The target is the carrier domain of highly reducing polyketide synthase 2 from Gibberella zeae.

Target sequence: SDARERQQVVIRAIAAKLARAMSISPDDVEPSKPLSSYGVDSLMAVELRNWINKEFSSTVAVFDIIGSVSIAGVAEVVEARS

Starting minibinder sequence: SEEELARSILEFFRRHRRAIERRADPGNPRAIEVLAKLHFLERLLESGEVIPGLEEYLNEFQSAGQEARSLVAELARQ

Every structure and every effect on binding described here is a computer prediction, with nothing measured in the lab.

The first variant is Q62M, in the binder's third helix, where the glutamine rests against the target's V46 and E47 and hydrogen-bonds to E47. On this prediction, Q62M would make binding much weaker. The variant has no reliable placement on the target, so there are no new contacts to inspect. Methionine gives up the polar amide and brings a different, flexible shape, and either change could be responsible. The starting design remains the parent, the best design so far and the one that receives the next mutation.

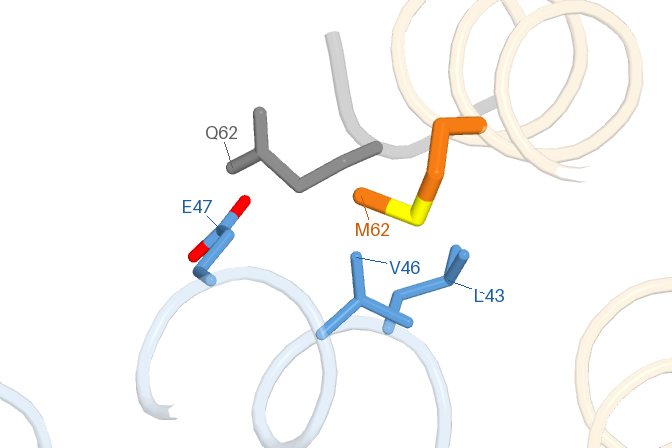
Q62M is shown with the old side chain in gray, the new one in orange, and target residues L43, V46 and E47 in blue. The close-ups each come from a single predicted structure, whose polar contacts are dashed; the text goes by what most predictions agree on, which may be fewer bonds.

L58A shortens a leucine on the same helix that lies against the target's V46. Its computed effect on binding is strongly unfavorable. No convincing complex emerges, probably because alanine's methyl group cannot cover the nonpolar surface that leucine reaches.

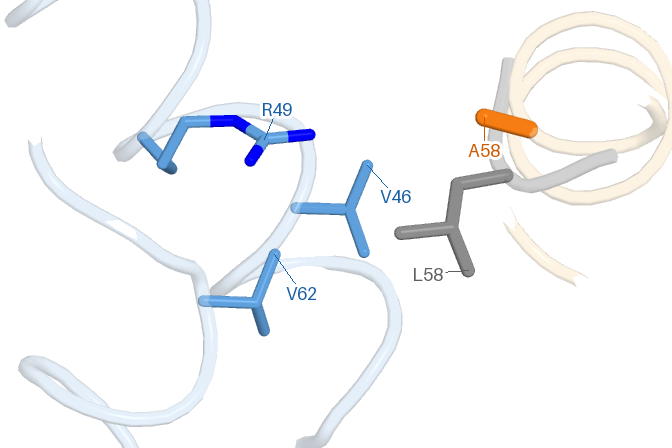
L58A is laid onto the parent's pose beside target residues V46, R49 and V62.

E2W/H39D changes two helices at once. In the binder's first helix, E2 leans on the target's F63, while H39 in the second has no consistent contact with the target. Swap in E2W/H39D and the design ends up a stronger binder in the prediction, so it becomes the parent. The new W2 also lies against target F63, and the new D39 stays out of contact. A broad indole ring is a more natural partner for phenylalanine than a charged glutamate is, but the mutations arrive together and neither can claim the gain alone.

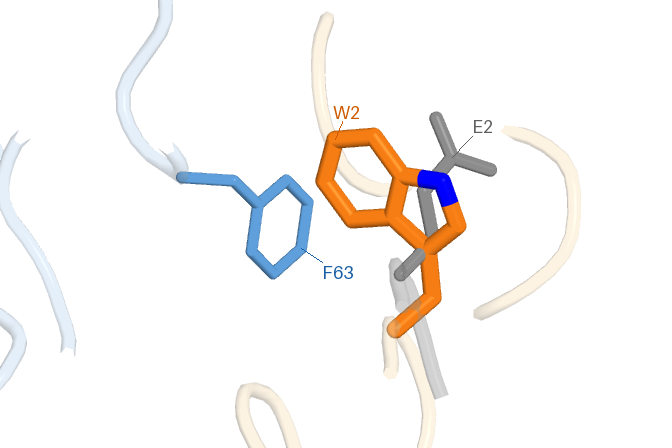
E2W is shown next to the target's F63.

W2I replaces that tryptophan, and its contact with target F63 now depends on a smaller, branched side chain. Applied to the new parent, W2I is predicted to yield a far looser binder. The isoleucine variant finds no dependable docking position. Since both glutamate and tryptophan support a complex here, reach or shape may matter more than hydrophobicity alone.

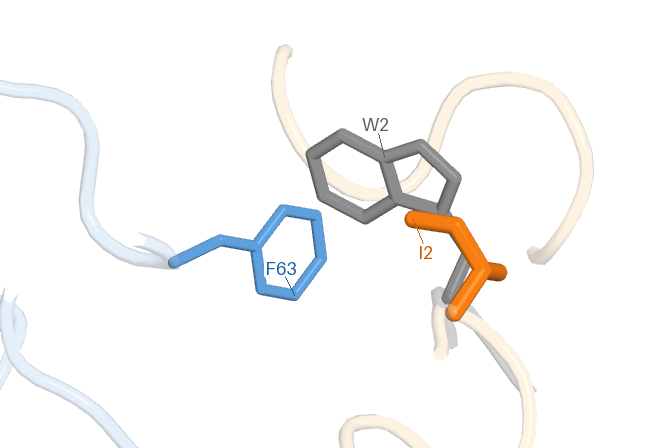
W2I is shown with target residue F63.

F12H/Q62E alters the binder's F12, which sits in the first helix against target D41 and L43, along with Q62, the partner of target V46 and E47. What the pair does to modelled binding is weaken it sharply. The bound arrangement becomes uncertain. A glutamate at binder position 62 could repel the target's E47, and histidine offers less nonpolar surface to the target's L43, though the two effects cannot be separated.

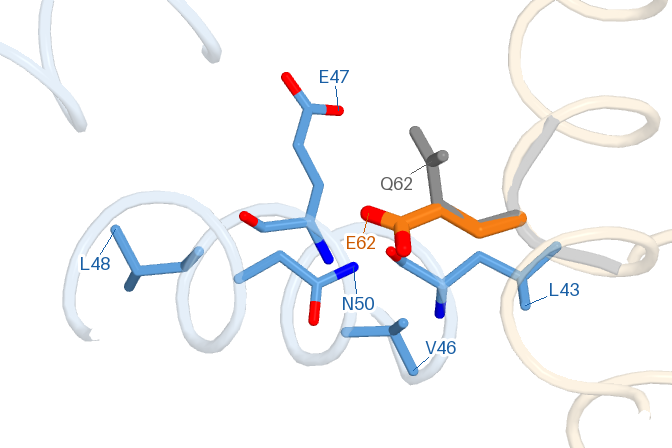
Q62E is overlaid on the parent's pose with target residues L43, V46, E47, L48 and N50.

F40A removes an aromatic ring from the binder's second helix, at a position with no lasting hold on the target. By the calculation, F40A would make binding stronger, and it joins E2W/H39D in the parent. The alanine does not engage the target either, so contacts do not explain the gain. Removing the ring may change how the binder's helices settle against one another.

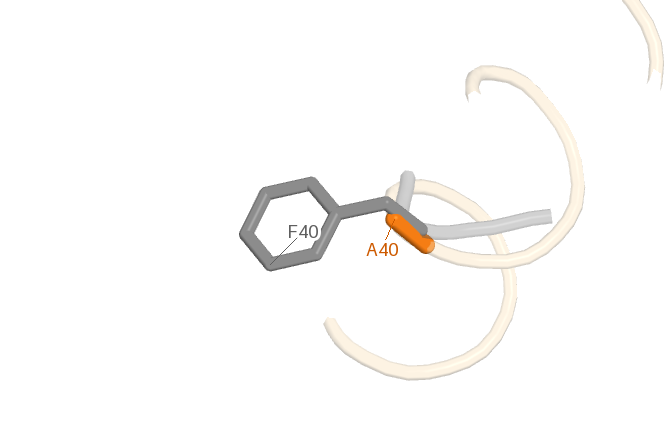
F40A is shown on the binder, with no target residue near enough to draw.

L5Y/E55Y puts tyrosines in the first and third helices. In the parent, binder L5 touches target F63, and binder E55 forms a salt bridge with target R49. The predicted effect on binding is heavily unfavorable, and the variant cannot be placed with any certainty. Tyrosine may be too bulky for the leucine's space, and it lacks the charge that pairs glutamate with arginine. Either problem could be enough.

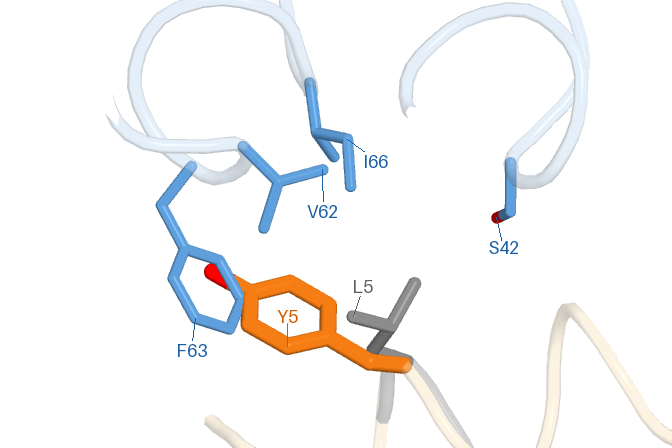
L5Y is laid onto the parent's pose among target residues S42, V62, F63 and I66.

F12W/R69Q changes two binder residues that meet the target's D41. F12 lies against it and the neighboring target L43, while R69 reaches it from the third helix with a salt bridge. With F12W/R69Q swapped in, the design is expected to end up a much weaker binder. There is no trustworthy structure to read, but a lost charge pair and crowding by the larger ring are both plausible causes.

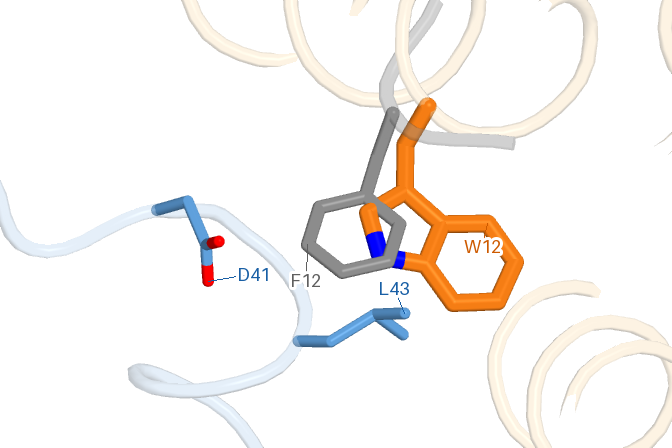
F12W is shown beside the target's D41 and L43.

E4L replaces a first-helix glutamate that makes no regular contact with the target. The mutation yields a binder about equivalent to the parent in predicted strength, and it is not kept. Leucine also stays clear of the target, which suggests that this position matters little to the interface.

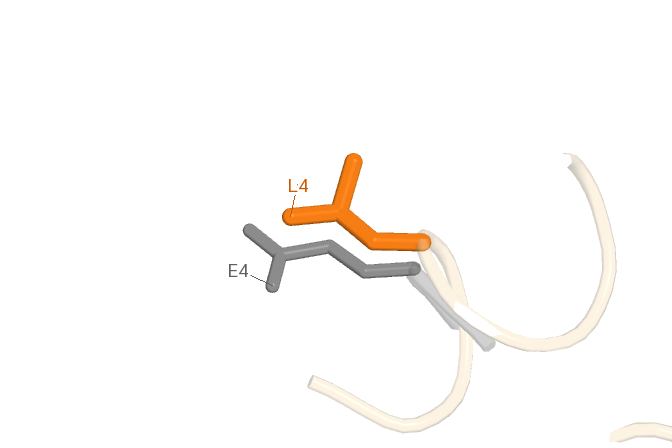
E4L is shown with no target residue close enough to appear.

I9M/L58V trades two hydrophobic residues for two others. The binder's I9, in the first helix, contacts target L43, and its L58 contacts target V46. What I9M/L58V does to computed binding is weaken it greatly, leaving no well-defined complex. Valine, like the earlier alanine, is shorter than leucine, which fits a need for reach at position 58. The methionine could just as well be at fault, however.

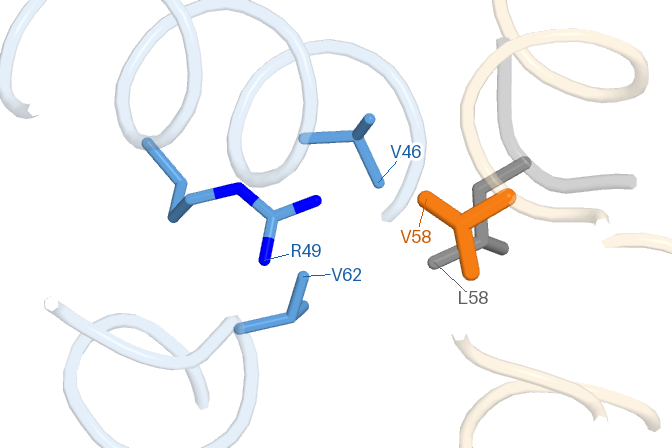
L58V is shown with target residues V46, R49 and V62.

Q62R puts a positive charge in place of the glutamine that touches target V46 and hydrogen-bonds to target E47. On this prediction, Q62R would make binding far weaker. Arginine looks like a good match for a nearby glutamate, yet no credible binding mode appears. Its long side chain may simply not fit, whatever the attraction between the charges.

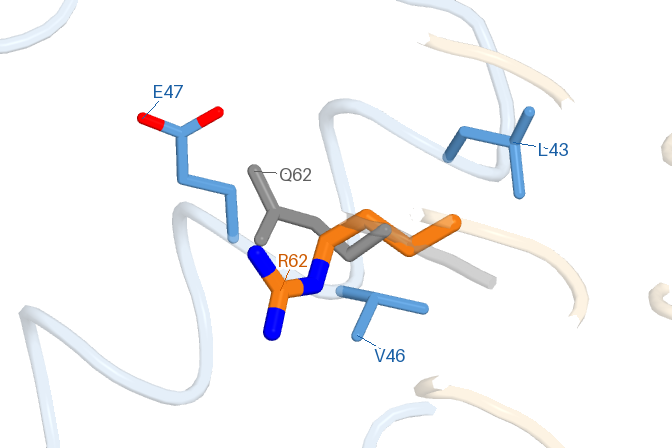
Q62R is shown near the target's L43, V46 and E47.

Q62L gives the same position, facing target V46 and E47, a compact nonpolar side chain. Its predicted effect on binding is essentially null, and the parent keeps its glutamine. The leucine nestles against target L43, V46 and E47 without the hydrogen bond, while the binder's F13 loses touch with target L43. That bond is apparently dispensable in this parent, perhaps because nonpolar packing compensates. The poor results with methionine and arginine suggest that shape matters here, although methionine was tried in an earlier parent.

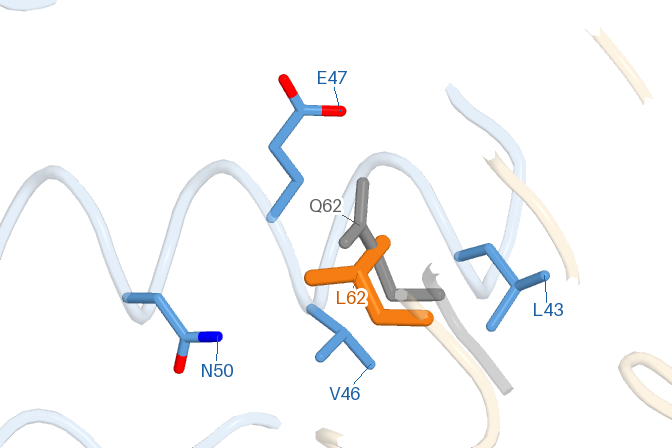
Q62L is shown with target residues L43, V46, E47 and N50.

I9W places the largest side chain where the binder's isoleucine meets target L43. Swap in I9W and the modelled design ends up a much weaker binder. It has no settled position on the target, possibly because the indole is too large for the space between the first helix and its neighbors.

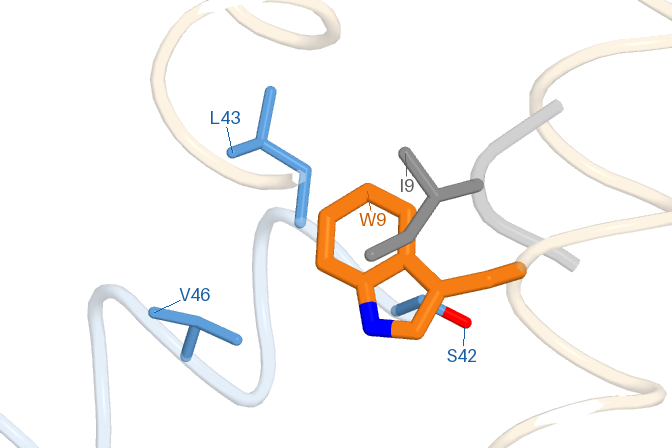
I9W is shown beside target residues S42, L43 and V46.

I9T keeps the branching of that isoleucine but presents a smaller, more polar group toward target L43. Applied to the parent, I9T is predicted to yield a far looser binder. Again the complex is poorly defined. Threonine has less nonpolar surface and a hydroxyl that is costly to bury, so this position seems to need hydrophobic character as well as a suitable size.

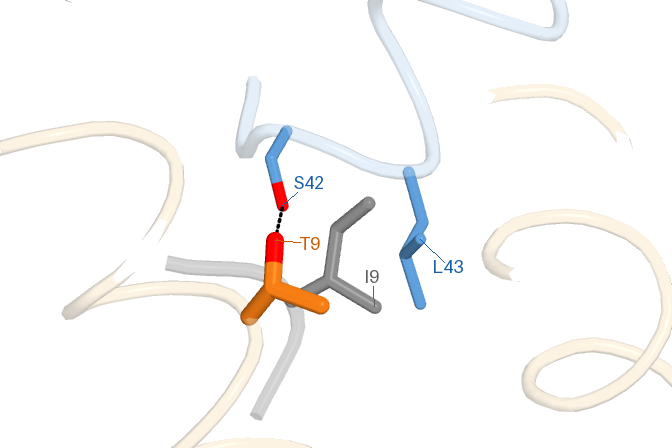
I9T is shown next to the target's S42 and L43.

N59M replaces a third-helix asparagine that hydrogen-bonds to the target's N50. What N59M does to predicted binding is weaken it severely. No dependable bound structure results. Two amides can donate and accept hydrogen bonds with each other, and methionine's inability to stand in for one is a likely reason.

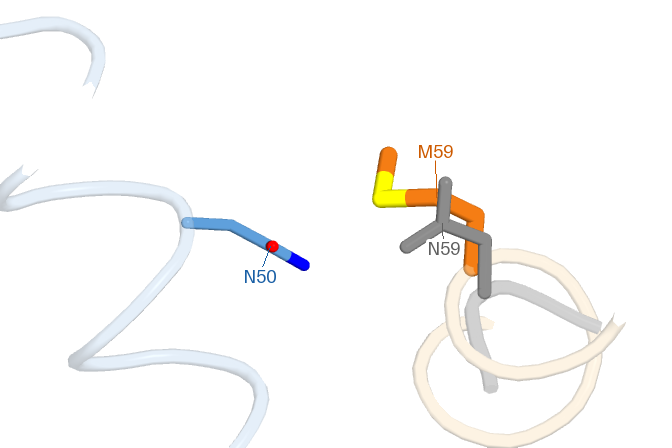
N59M is shown with target residue N50.

E55F changes the glutamate that forms the salt bridge to target R49, this time with no accompanying mutation. According to the calculation, E55F would make binding much weaker, with no clear docking arrangement. Aromatic rings can stack against arginine, but that does not appear to replace the charge pair here. The same loss could account for the result with L5Y/E55Y.

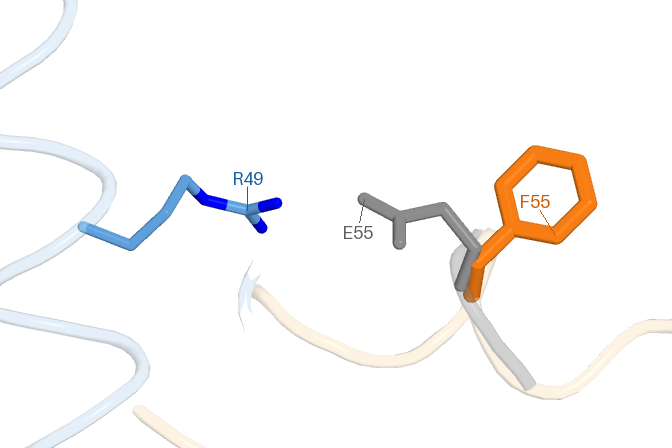
E55F is overlaid on the parent's pose beside the target's R49.

R15M removes a positive charge from the first helix, at a residue with no persistent target contact in the parent. The computed effect on binding is unfavorable, though milder than that of E55F. Methionine makes no regular contact either, so the contacts offer no direct explanation. The target's D41 is nearby, and the arginine may supply a loose electrostatic attraction to it.

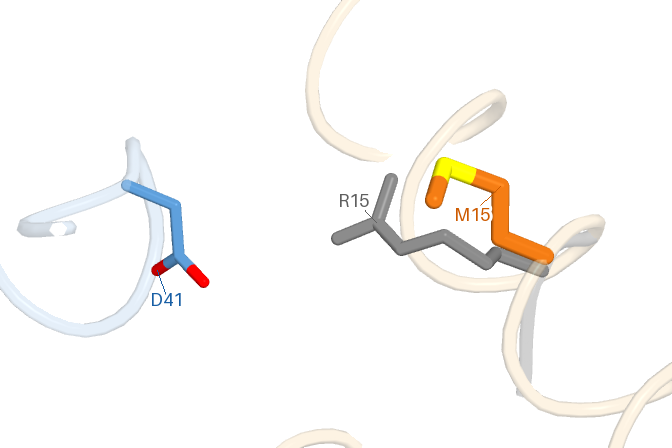
R15M is shown near target residue D41.

I9K puts a lysine in place of the isoleucine that rests on target L43. With I9K swapped in, the design is expected to bind far more weakly. Its placement on the target is unresolved. A charged group is probably unwelcome in these nonpolar surroundings, consistent with the other substitutions at position 9 in suggesting a snug site suited to isoleucine.

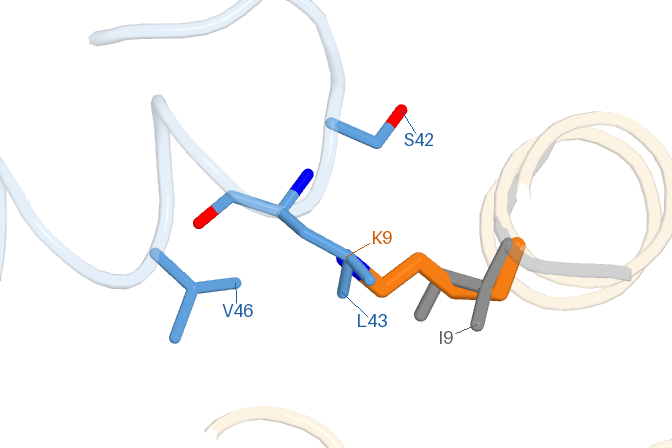
I9K is laid onto the parent's pose with target residues S42, L43 and V46.

Y57F removes only a hydroxyl, from a third-helix tyrosine that has no sustained contact with the target. Applied to the parent, Y57F yields a much tighter binder in the prediction, and it is kept. The phenylalanine stays out of contact too, but the first helix engages differently. Binder L5 picks up target V62, and binder S8 exchanges its earlier hydrogen bond to target S42 for bonding that involves each residue's backbone. The binder's I9 and F13 both let go of target L43. The benefit therefore looks indirect, perhaps arising from a change in the binder's internal packing that repositions the helix.

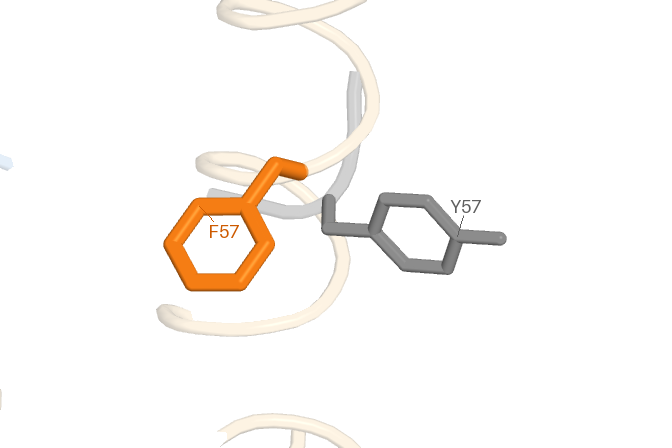
Y57F is shown on the binder, with no target residue within drawing range.

The best design overall is E2W/H39D/F40A/Y57F. It is predicted to bind much more strongly than the starting design, and its interface is modelled with confidence.

Final sequence: SWEELARSILEFFRRHRRAIERRADPGNPRAIEVLAKLDALERLLESGEVIPGLEEFLNEFQSAGQEARSLVAELARQ

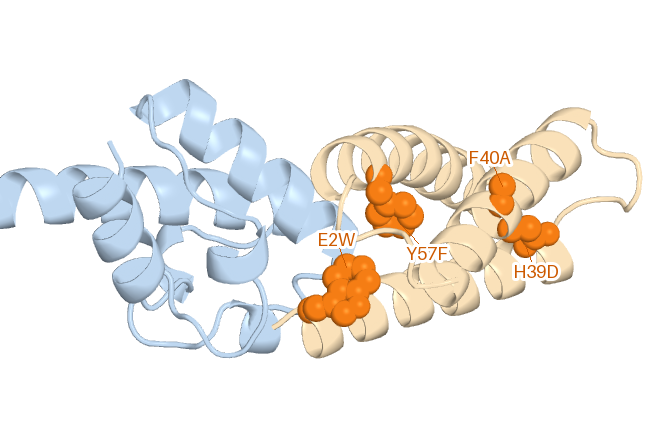
The whole final complex is shown with the target in pale blue, the binder in pale orange, and side chains that differ from the start as orange spheres.

For this target, the predictions favor a binder that covers its nonpolar L43, V46, V62, F63 and I66 with well-fitted hydrophobic side chains from the first and third helices. In the final complex, binder W2 and L54 meet target F63, binder L5 spans target V62, F63 and I66, and binder L58 now rests on target V62. The binder's F12 covers target L43, and its F61 lies across target S42, L43 and V46. A large aromatic suits position 2, and leucine suits position 58.

Around that patch, the predictions favor complementary polar groups. An acid at binder position 55 pairs with target R49, and a serine at binder position 8 hydrogen-bonds with target S42. In the final model, binder R15 forms a salt bridge with target D41, while binder R69 has switched to target E47, which also takes a hydrogen bond from binder Q66. The binder's Q62 sits against target L43, V46 and E47 and now hydrogen-bonds to target N50. Leucine is the only replacement tried there that holds level.

The predictions argue against shrinking binder L58, putting isoleucine at position 2, removing the charge at 15 or 55, or placing methionine or arginine at 62. They also favor leaving binder I9 and N59 alone, even though neither is among the final contacts. Positions away from the interface deserve attention as well, since both single mutations that improve predicted binding, F40A and Y57F, do so without consistently touching the target.